Designing a helical minibinder against translation initiation factor 1A

A loop tryptophan is the landmark of this site on translation initiation factor 1A from Methanomicrobia. Around it, strands and loops present a mixture of charged and nonpolar side chains, which a 76-residue minibinder meets with its second and third helices. Every structure and outcome here is computed by a predictive model, and none is measured in an experiment.

Target sequence: MYKPRSQGKRKPAQAGGEVTRVRTPRRGDGEILGTVTKLLGASHLNVVCMDGVTRMCRIKGTMKKRTWIREGDIVIVVPWEIQEDKADVVYRYTGPQADWLRQKGYLSAPGS

Starting binder: QESLRERYRRMSRAEKAEAFRQFNEMERQFLEAMEQNGGRESSEEAERQERILDRYWDVFKDEMERELREQRQQQQ

Computed backbone of the complex, before any changes:
Amino acid sequence: MYKPRSQGKRKPAQAGGEVTRVRTPRRGDGEILGTVTKLLGASHLNVVCMDGVTRMCRIKGTMKKRTWIREGDIVIVVPWEIQEDKADVVYRYTGPQADWLRQKGYLSAPGS
Amino acid sequence: QESLRERYRRMSRAEKAEAFRQFNEMERQFLEAMEQNGGRESSEEAERQERILDRYWDVFKDEMERELREQRQQQQ
Repeated sequence: MYKPRSQGKRKPAQAGGEVTRVRTPRRGDGEILGTVTKLLGASHLNVVCMDGVTRMCRIKGTMKKRTWIREGDIVIVVPWEIQEDKADVVYRYTGPQADWLRQKGYLSAPGS
Repeated sequence: QESLRERYRRMSRAEKAEAFRQFNEMERQFLEAMEQNGGRESSEEAERQERILDRYWDVFKDEMERELREQRQQQQ
């Protein structure tokens, strides 16, 4: 959903560095939350996604060189259109951000 | 010298499918070897193989998804 924004004044949603504004996945961009279950090496990892699908994912670009991802970390991935069991990692949550997601129920099993 | 991307674009449909199958097999074999070494191979060879896989990953993803999107646009 697109929202207009004012320029030149402090926006309520732009208090960077605060845990209270945790990015959520954008369904329109194909983003899915998931939990890293195994590090495979070569910037590859298995992610069990909230849709129940385990995907082999790759960490891209500067993210892989400046981000240490561990088993148990929460990430956002974008599945490939041509091979749904592959995905790119586009975001990694910090520990506090992952705790926020857990507290709010974003990481609970859907409807089971 | 012809880039991997240029070579991919000159392939027939059957050649592209085979190349993608070979990429997936190479990726699987490398990752299985990493797993047998405890998932931690800190050698320069592992880093070199990672860069090779990254290059292939980028080329196949970009080119195959572009072709898929172009086909969908032409179906209108």

In the starting model, binder helix 2 runs from the target's tryptophan, W80, past H44 to K38. Helix 3 runs back from target A42 and S43, across R58 and D88, to E81 and I82. Each variant is built on and compared with the current lead, the best design so far.

1. Following F23I and K61Y, the complex is predicted to show impaired binding. In the current lead, F23 on helix 2 only grazes target K86, whereas K61 on helix 3 lies against target W80 and forms a salt bridge with D88. Tyrosine cannot supply that positive charge, but the variant has no reliable pose, and neither swap can be blamed alone.

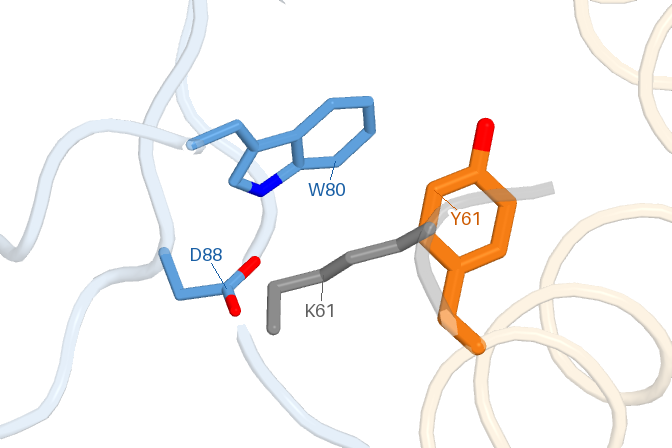
K61Y beside target W80 and D88, with the old side chain gray, the new one orange and target residues blue. The close-ups each come from a single predicted structure, whose polar contacts are dashed; a bond that most other predictions lack is treated as absent in the text.

2. The affinity of the E50D and D54I variant is estimated to be close to that of the current lead. On helix 3, binder position 50 keeps its contact with target A42 but loses a hydrogen bond to S43. Position 54 trades salt bridges with target R58 and K64 for packing against S43 and R58, which suggests that those bridges are replaceable. Neither swap is kept.

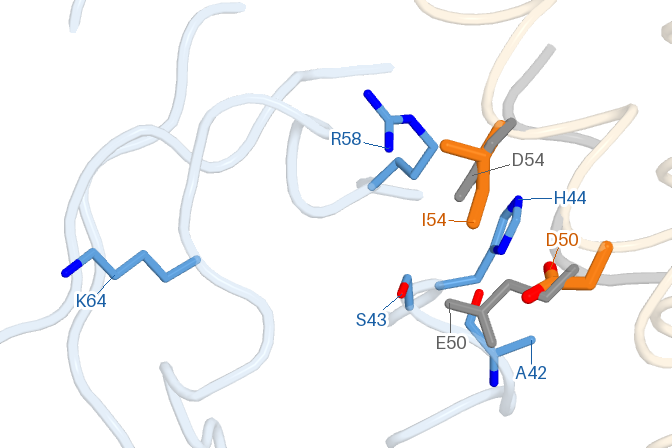
E50D and D54I with target A42, S43, H44, R58 and K64.

3. In the model, the E35Y and L68H variant looks like a wash. Binder E35 on helix 2 pairs with target K38, while tyrosine finds no lasting partner, so this salt bridge appears dispensable. At the other end of the interface, binder H68 rests on target I82 as leucine does. The starting design remains the current lead.

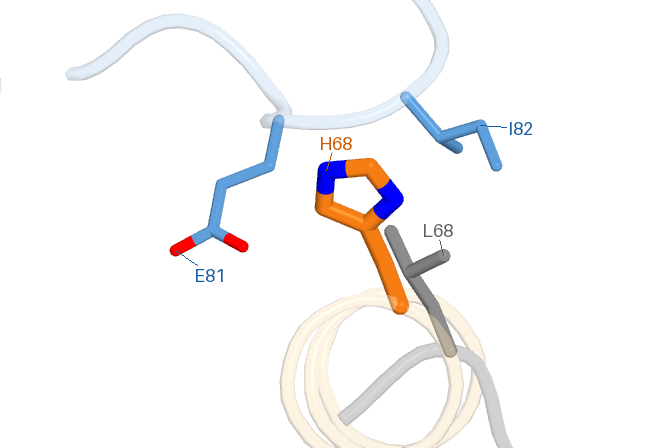
L68H beside target E81 and I82.

4. With E50V and K61M, the design is expected to bind worse. Valine cannot make binder E50's hydrogen bond to target S43, and methionine has roughly the reach of lysine but no charge to offer target D88. Either loss could matter, although the model gives no dependable pose in which to check.

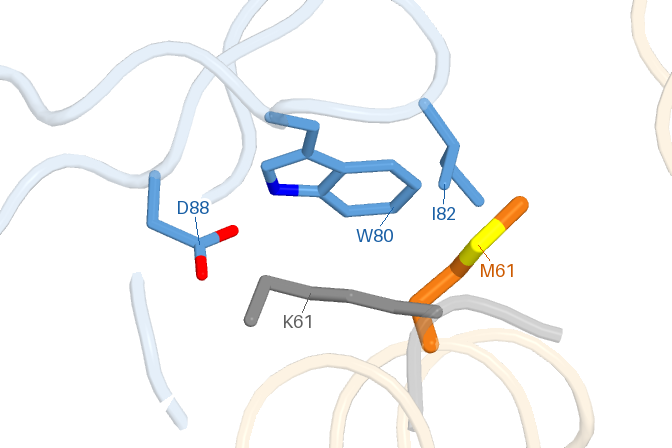
K61M with target W80, I82 and D88.

5. For L31F and K61M, the computed result is a loss relative to the current lead. Binder L31 on helix 2 sits against target L40 and H44, where a phenyl ring may be too bulky. The variant's placement is again uncertain. Removing the charge at binder position 61 is common to all the losses so far, though always alongside another swap.

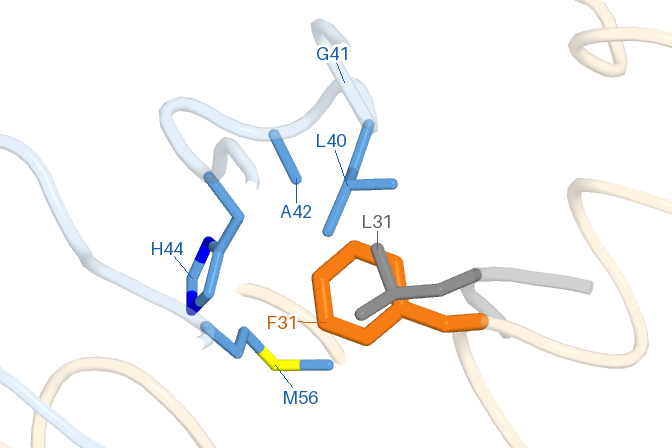
L31F among target L40, G41, A42, H44 and M56.

6. Prediction places the N24Y and E50I variant below the current lead. Binder N24 on helix 2 hydrogen-bonds to target K86, and E50 to target S43. A bulky ring and a nonpolar branch plausibly disturb these polar contacts, but the two effects cannot be separated, and no trustworthy pose emerges.

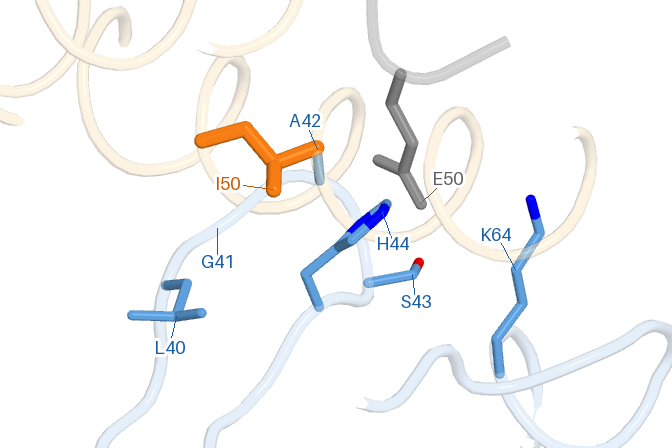
E50I, with the variant laid onto the earlier design's pose, near target A42, S43, H44 and K64.

7. Following K61R alone, the complex shows improved predicted binding. Arginine preserves the packing on target W80 and the salt bridge with D88, and binder W57 gains a contact with target C57. The flat guanidinium group probably suits a position between an aromatic ring and a carboxylate. The gain comes despite like charges drawing close, binder R61 to target R58 and binder D58 to target D88. This variant becomes the current lead.

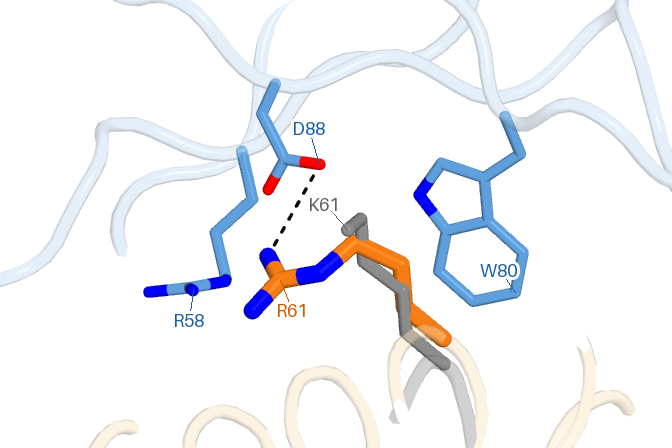
K61R with target R58, W80 and D88.

8. The E50D variant's affinity is estimated to be about that of the current lead. The shorter acid retains the hydrogen bond to target S43 and the salt bridge that glutamate now makes with target K64, but gives up packing on A42 and S43. The carboxylate seems to serve at either length, and the swap is not adopted here.

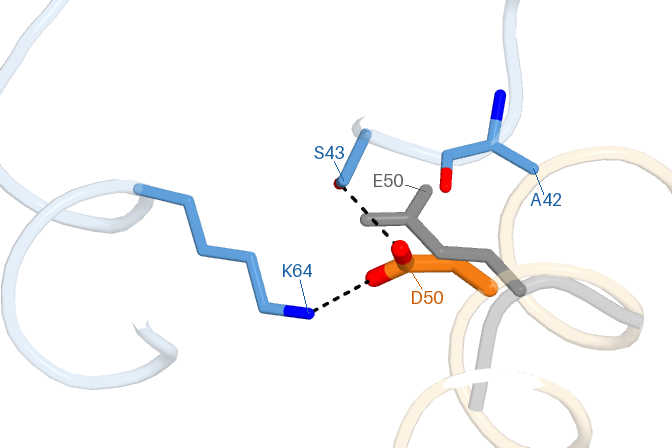
E50D beside target A42, S43 and K64.

9. As modelled, E50D together with E65Q looks like an improvement. Binder D50 hydrogen-bonds to both the side chain and backbone of target S43 and forms a salt bridge with target R58, which binder D58 relinquishes. Farther along helix 3, Q65 still touches target E81 but no longer sets one acid beside another. Since E50D alone changes little, relief of that repulsion is a likely contributor, perhaps in concert with D50. Both swaps enter the current lead.

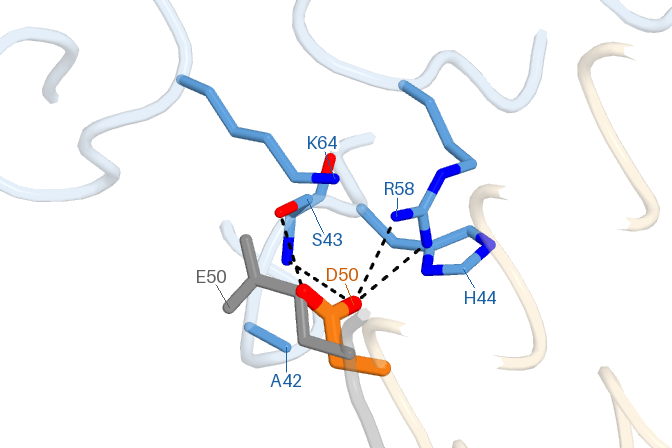
E50D among target A42, S43, H44, R58 and K64.

10. With Q22D and F60A, the design is predicted to bind far worse. Binder position 22 on helix 2 has no persistent target contact before or after. F60 on helix 3 leans on target W80, which alanine fails to reach here, and binder E27 also loses its packing on target H44. The missing ring is the more obvious suspect, but Q22D may contribute.

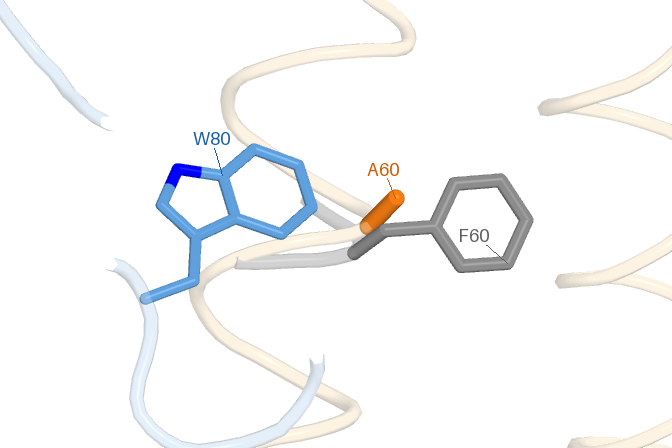
F60A beside target W80.

11. For M64I, the computed result is a large loss relative to the current lead. Both side chains reach from helix 3 to target I82, so the contacts do not explain the drop. One possibility is that isoleucine, branched close to the backbone, fits this helical position less well than flexible methionine.

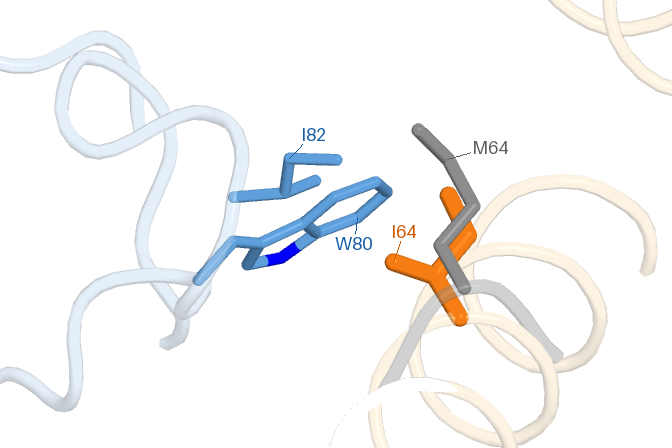
M64I with target W80 and I82.

12. The calculation places D50L far below the current lead. Leucine still touches target A42 but forfeits the hydrogen bonds to S43 and both the backbone hydrogen bond and salt bridge to R58. Because the two side chains are similar in shape, the result points to a need for polar chemistry. That reading also fits the earlier losses involving valine and isoleucine at binder position 50.

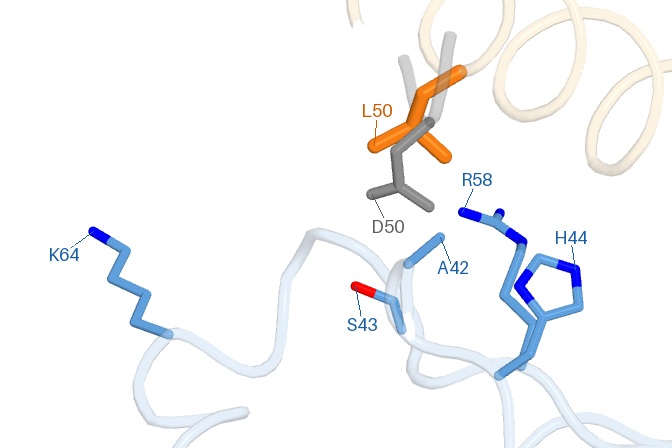
D50L among target A42, S43, H44, R58 and K64.

13. Following M34L, the modelled complex shows impaired binding. On binder helix 2, methionine and leucine both lie against target G41. Glycine offers only backbone to rest on, so the exact shape of its partner may matter, but the unchanged contact gives no clear cause.

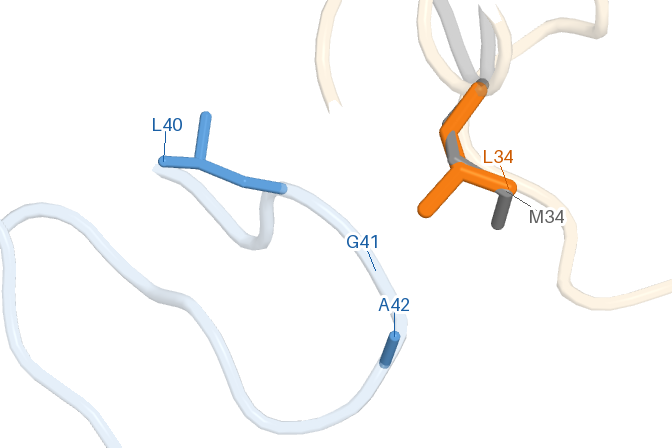
M34L beside target L40, G41 and A42.

14. The affinity of the M34L and D54G variant is estimated to be higher than that of the current lead. Binder L34 again meets target G41, while G54 gives up salt bridges to target R58 and K64 and only brushes R58. As M34L alone is unfavorable, D54G accounts for the reversal, at least with L34 present. Lost bridges do not explain a gain, though removing the side chain may let neighboring residues settle better. Both swaps are carried forward.

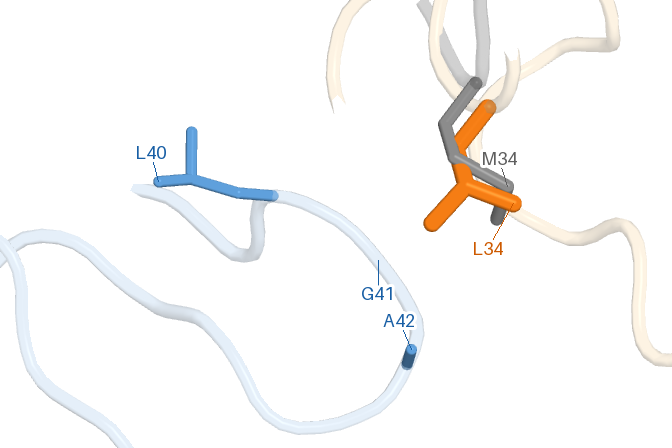
M34L with target L40, G41 and A42.

15. In the prediction, the S43P and F60A variant looks like a step backward. The binder's own position 43 lies in a loop, without a stable target contact in either form. A60 does reach target W80 this time, but binder W57 loses its packing on target D88, and binder L68 on target I82. Both variants containing F60A fare poorly, which suggests that the ring is useful, although neither isolates it.

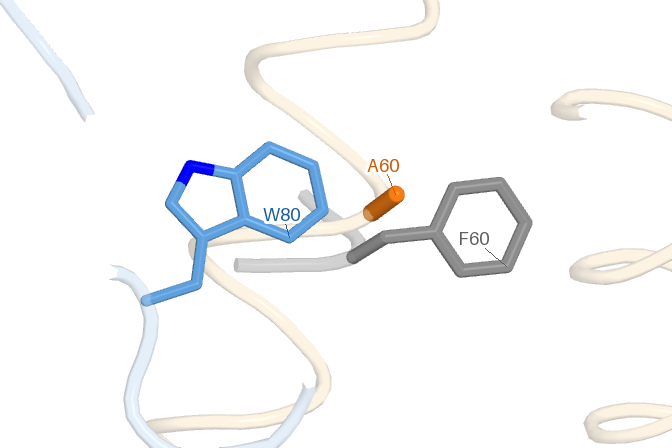
F60A next to target W80.

16. The model places A46V level with the current lead. Neither alanine nor valine at this helix 3 position engages the target consistently, so the added bulk apparently has nothing to act on. The swap is set aside.

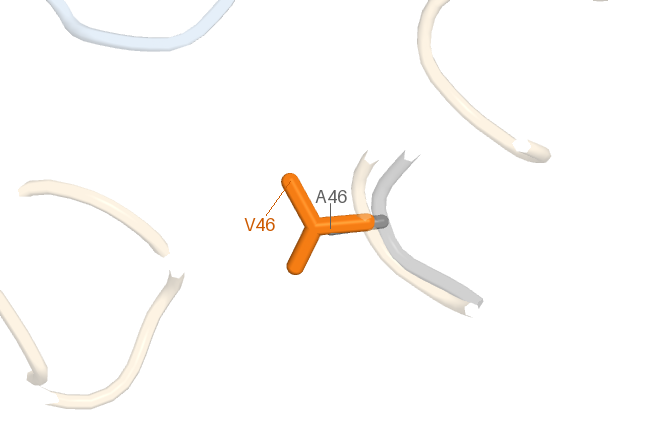
A46V, with no target residue close enough to be drawn.

17. Following W57Y, the complex is predicted to show severely impaired binding. From helix 3, binder W57 contacts target M56, C57, R58, W80, K86 and D88, and hydrogen-bonds to D88. Tyrosine retains only the packing on R58 and W80, and binder F60 also slips off target W80. Aromatic character alone seems insufficient, as the site appears to use both the breadth of the indole and its hydrogen-bond donor.

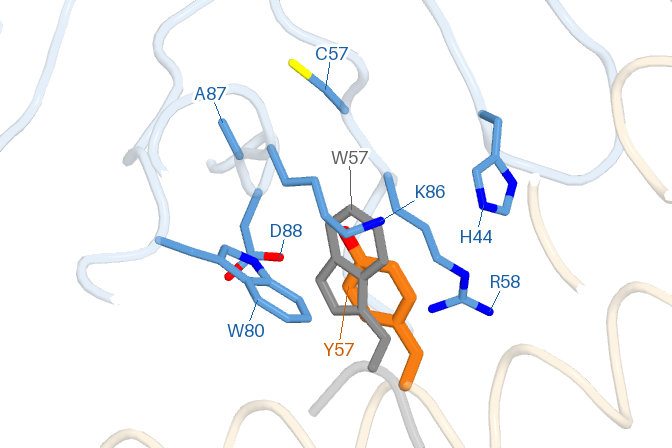
W57Y among target H44, C57, R58, W80, K86, A87 and D88.

18. The N24E variant's affinity is estimated to be close to that of the current lead. Binder position 24 exchanges its hydrogen bond to target K86 for packing and a salt bridge, and adds a hydrogen bond to target Q83. The cost of drawing a charged group out of water may offset these contacts. The swap is not kept.

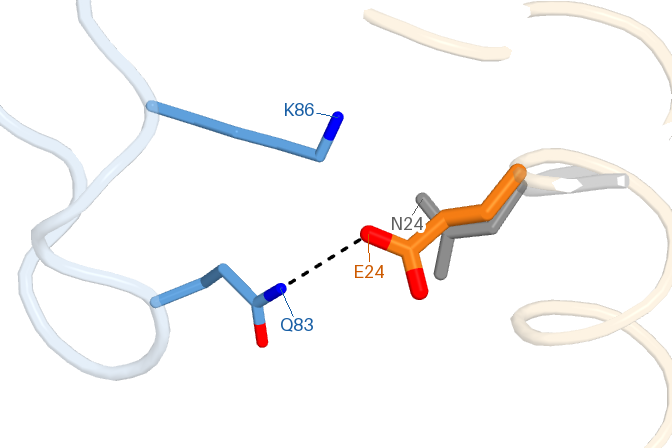
N24E beside target Q83 and K86.

The best design is variant 14, which carries M34L, E50D, D54G, K61R and E65Q. It is predicted to bind far better than the starting design, and its interface is modelled with confidence.

Final binder: QESLRERYRRMSRAEKAEAFRQFNEMERQFLEALEQNGGRESSEEAERQDRILGRYWDVFRDEMQRELREQRQQQQ

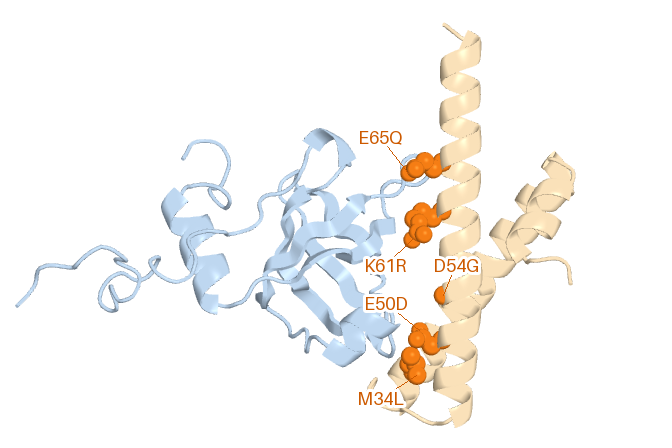
The final complex, with the target pale blue, the binder pale orange and the side chains that differ from the start as orange spheres.

The predictions favor a binder centered on helix 3. Position 57 wants tryptophan, spread across the target's strands and hydrogen-bonded to D88. Position 61 does best with arginine against target W80 and D88, and position 50 with an acid at target S43, aspartate also pairing with target R58 in the final design. Methionine is strongly preferred to isoleucine at binder position 64, against target I82. Paired swaps support phenylalanine at 60 against target W80, neutral glutamine at 65 beside target E81, and glycine at 54 when leucine occupies 34.

The swaps to avoid, by the same predictions, are those that shrink binder W57, make position 50 nonpolar or introduce M34L alone, and probably those that remove the ring at 60 or the charge at 61. Salt bridges deserve to be judged individually, since those from binder positions 35 and 54 appear expendable and a new one from position 24 brings no computed gain.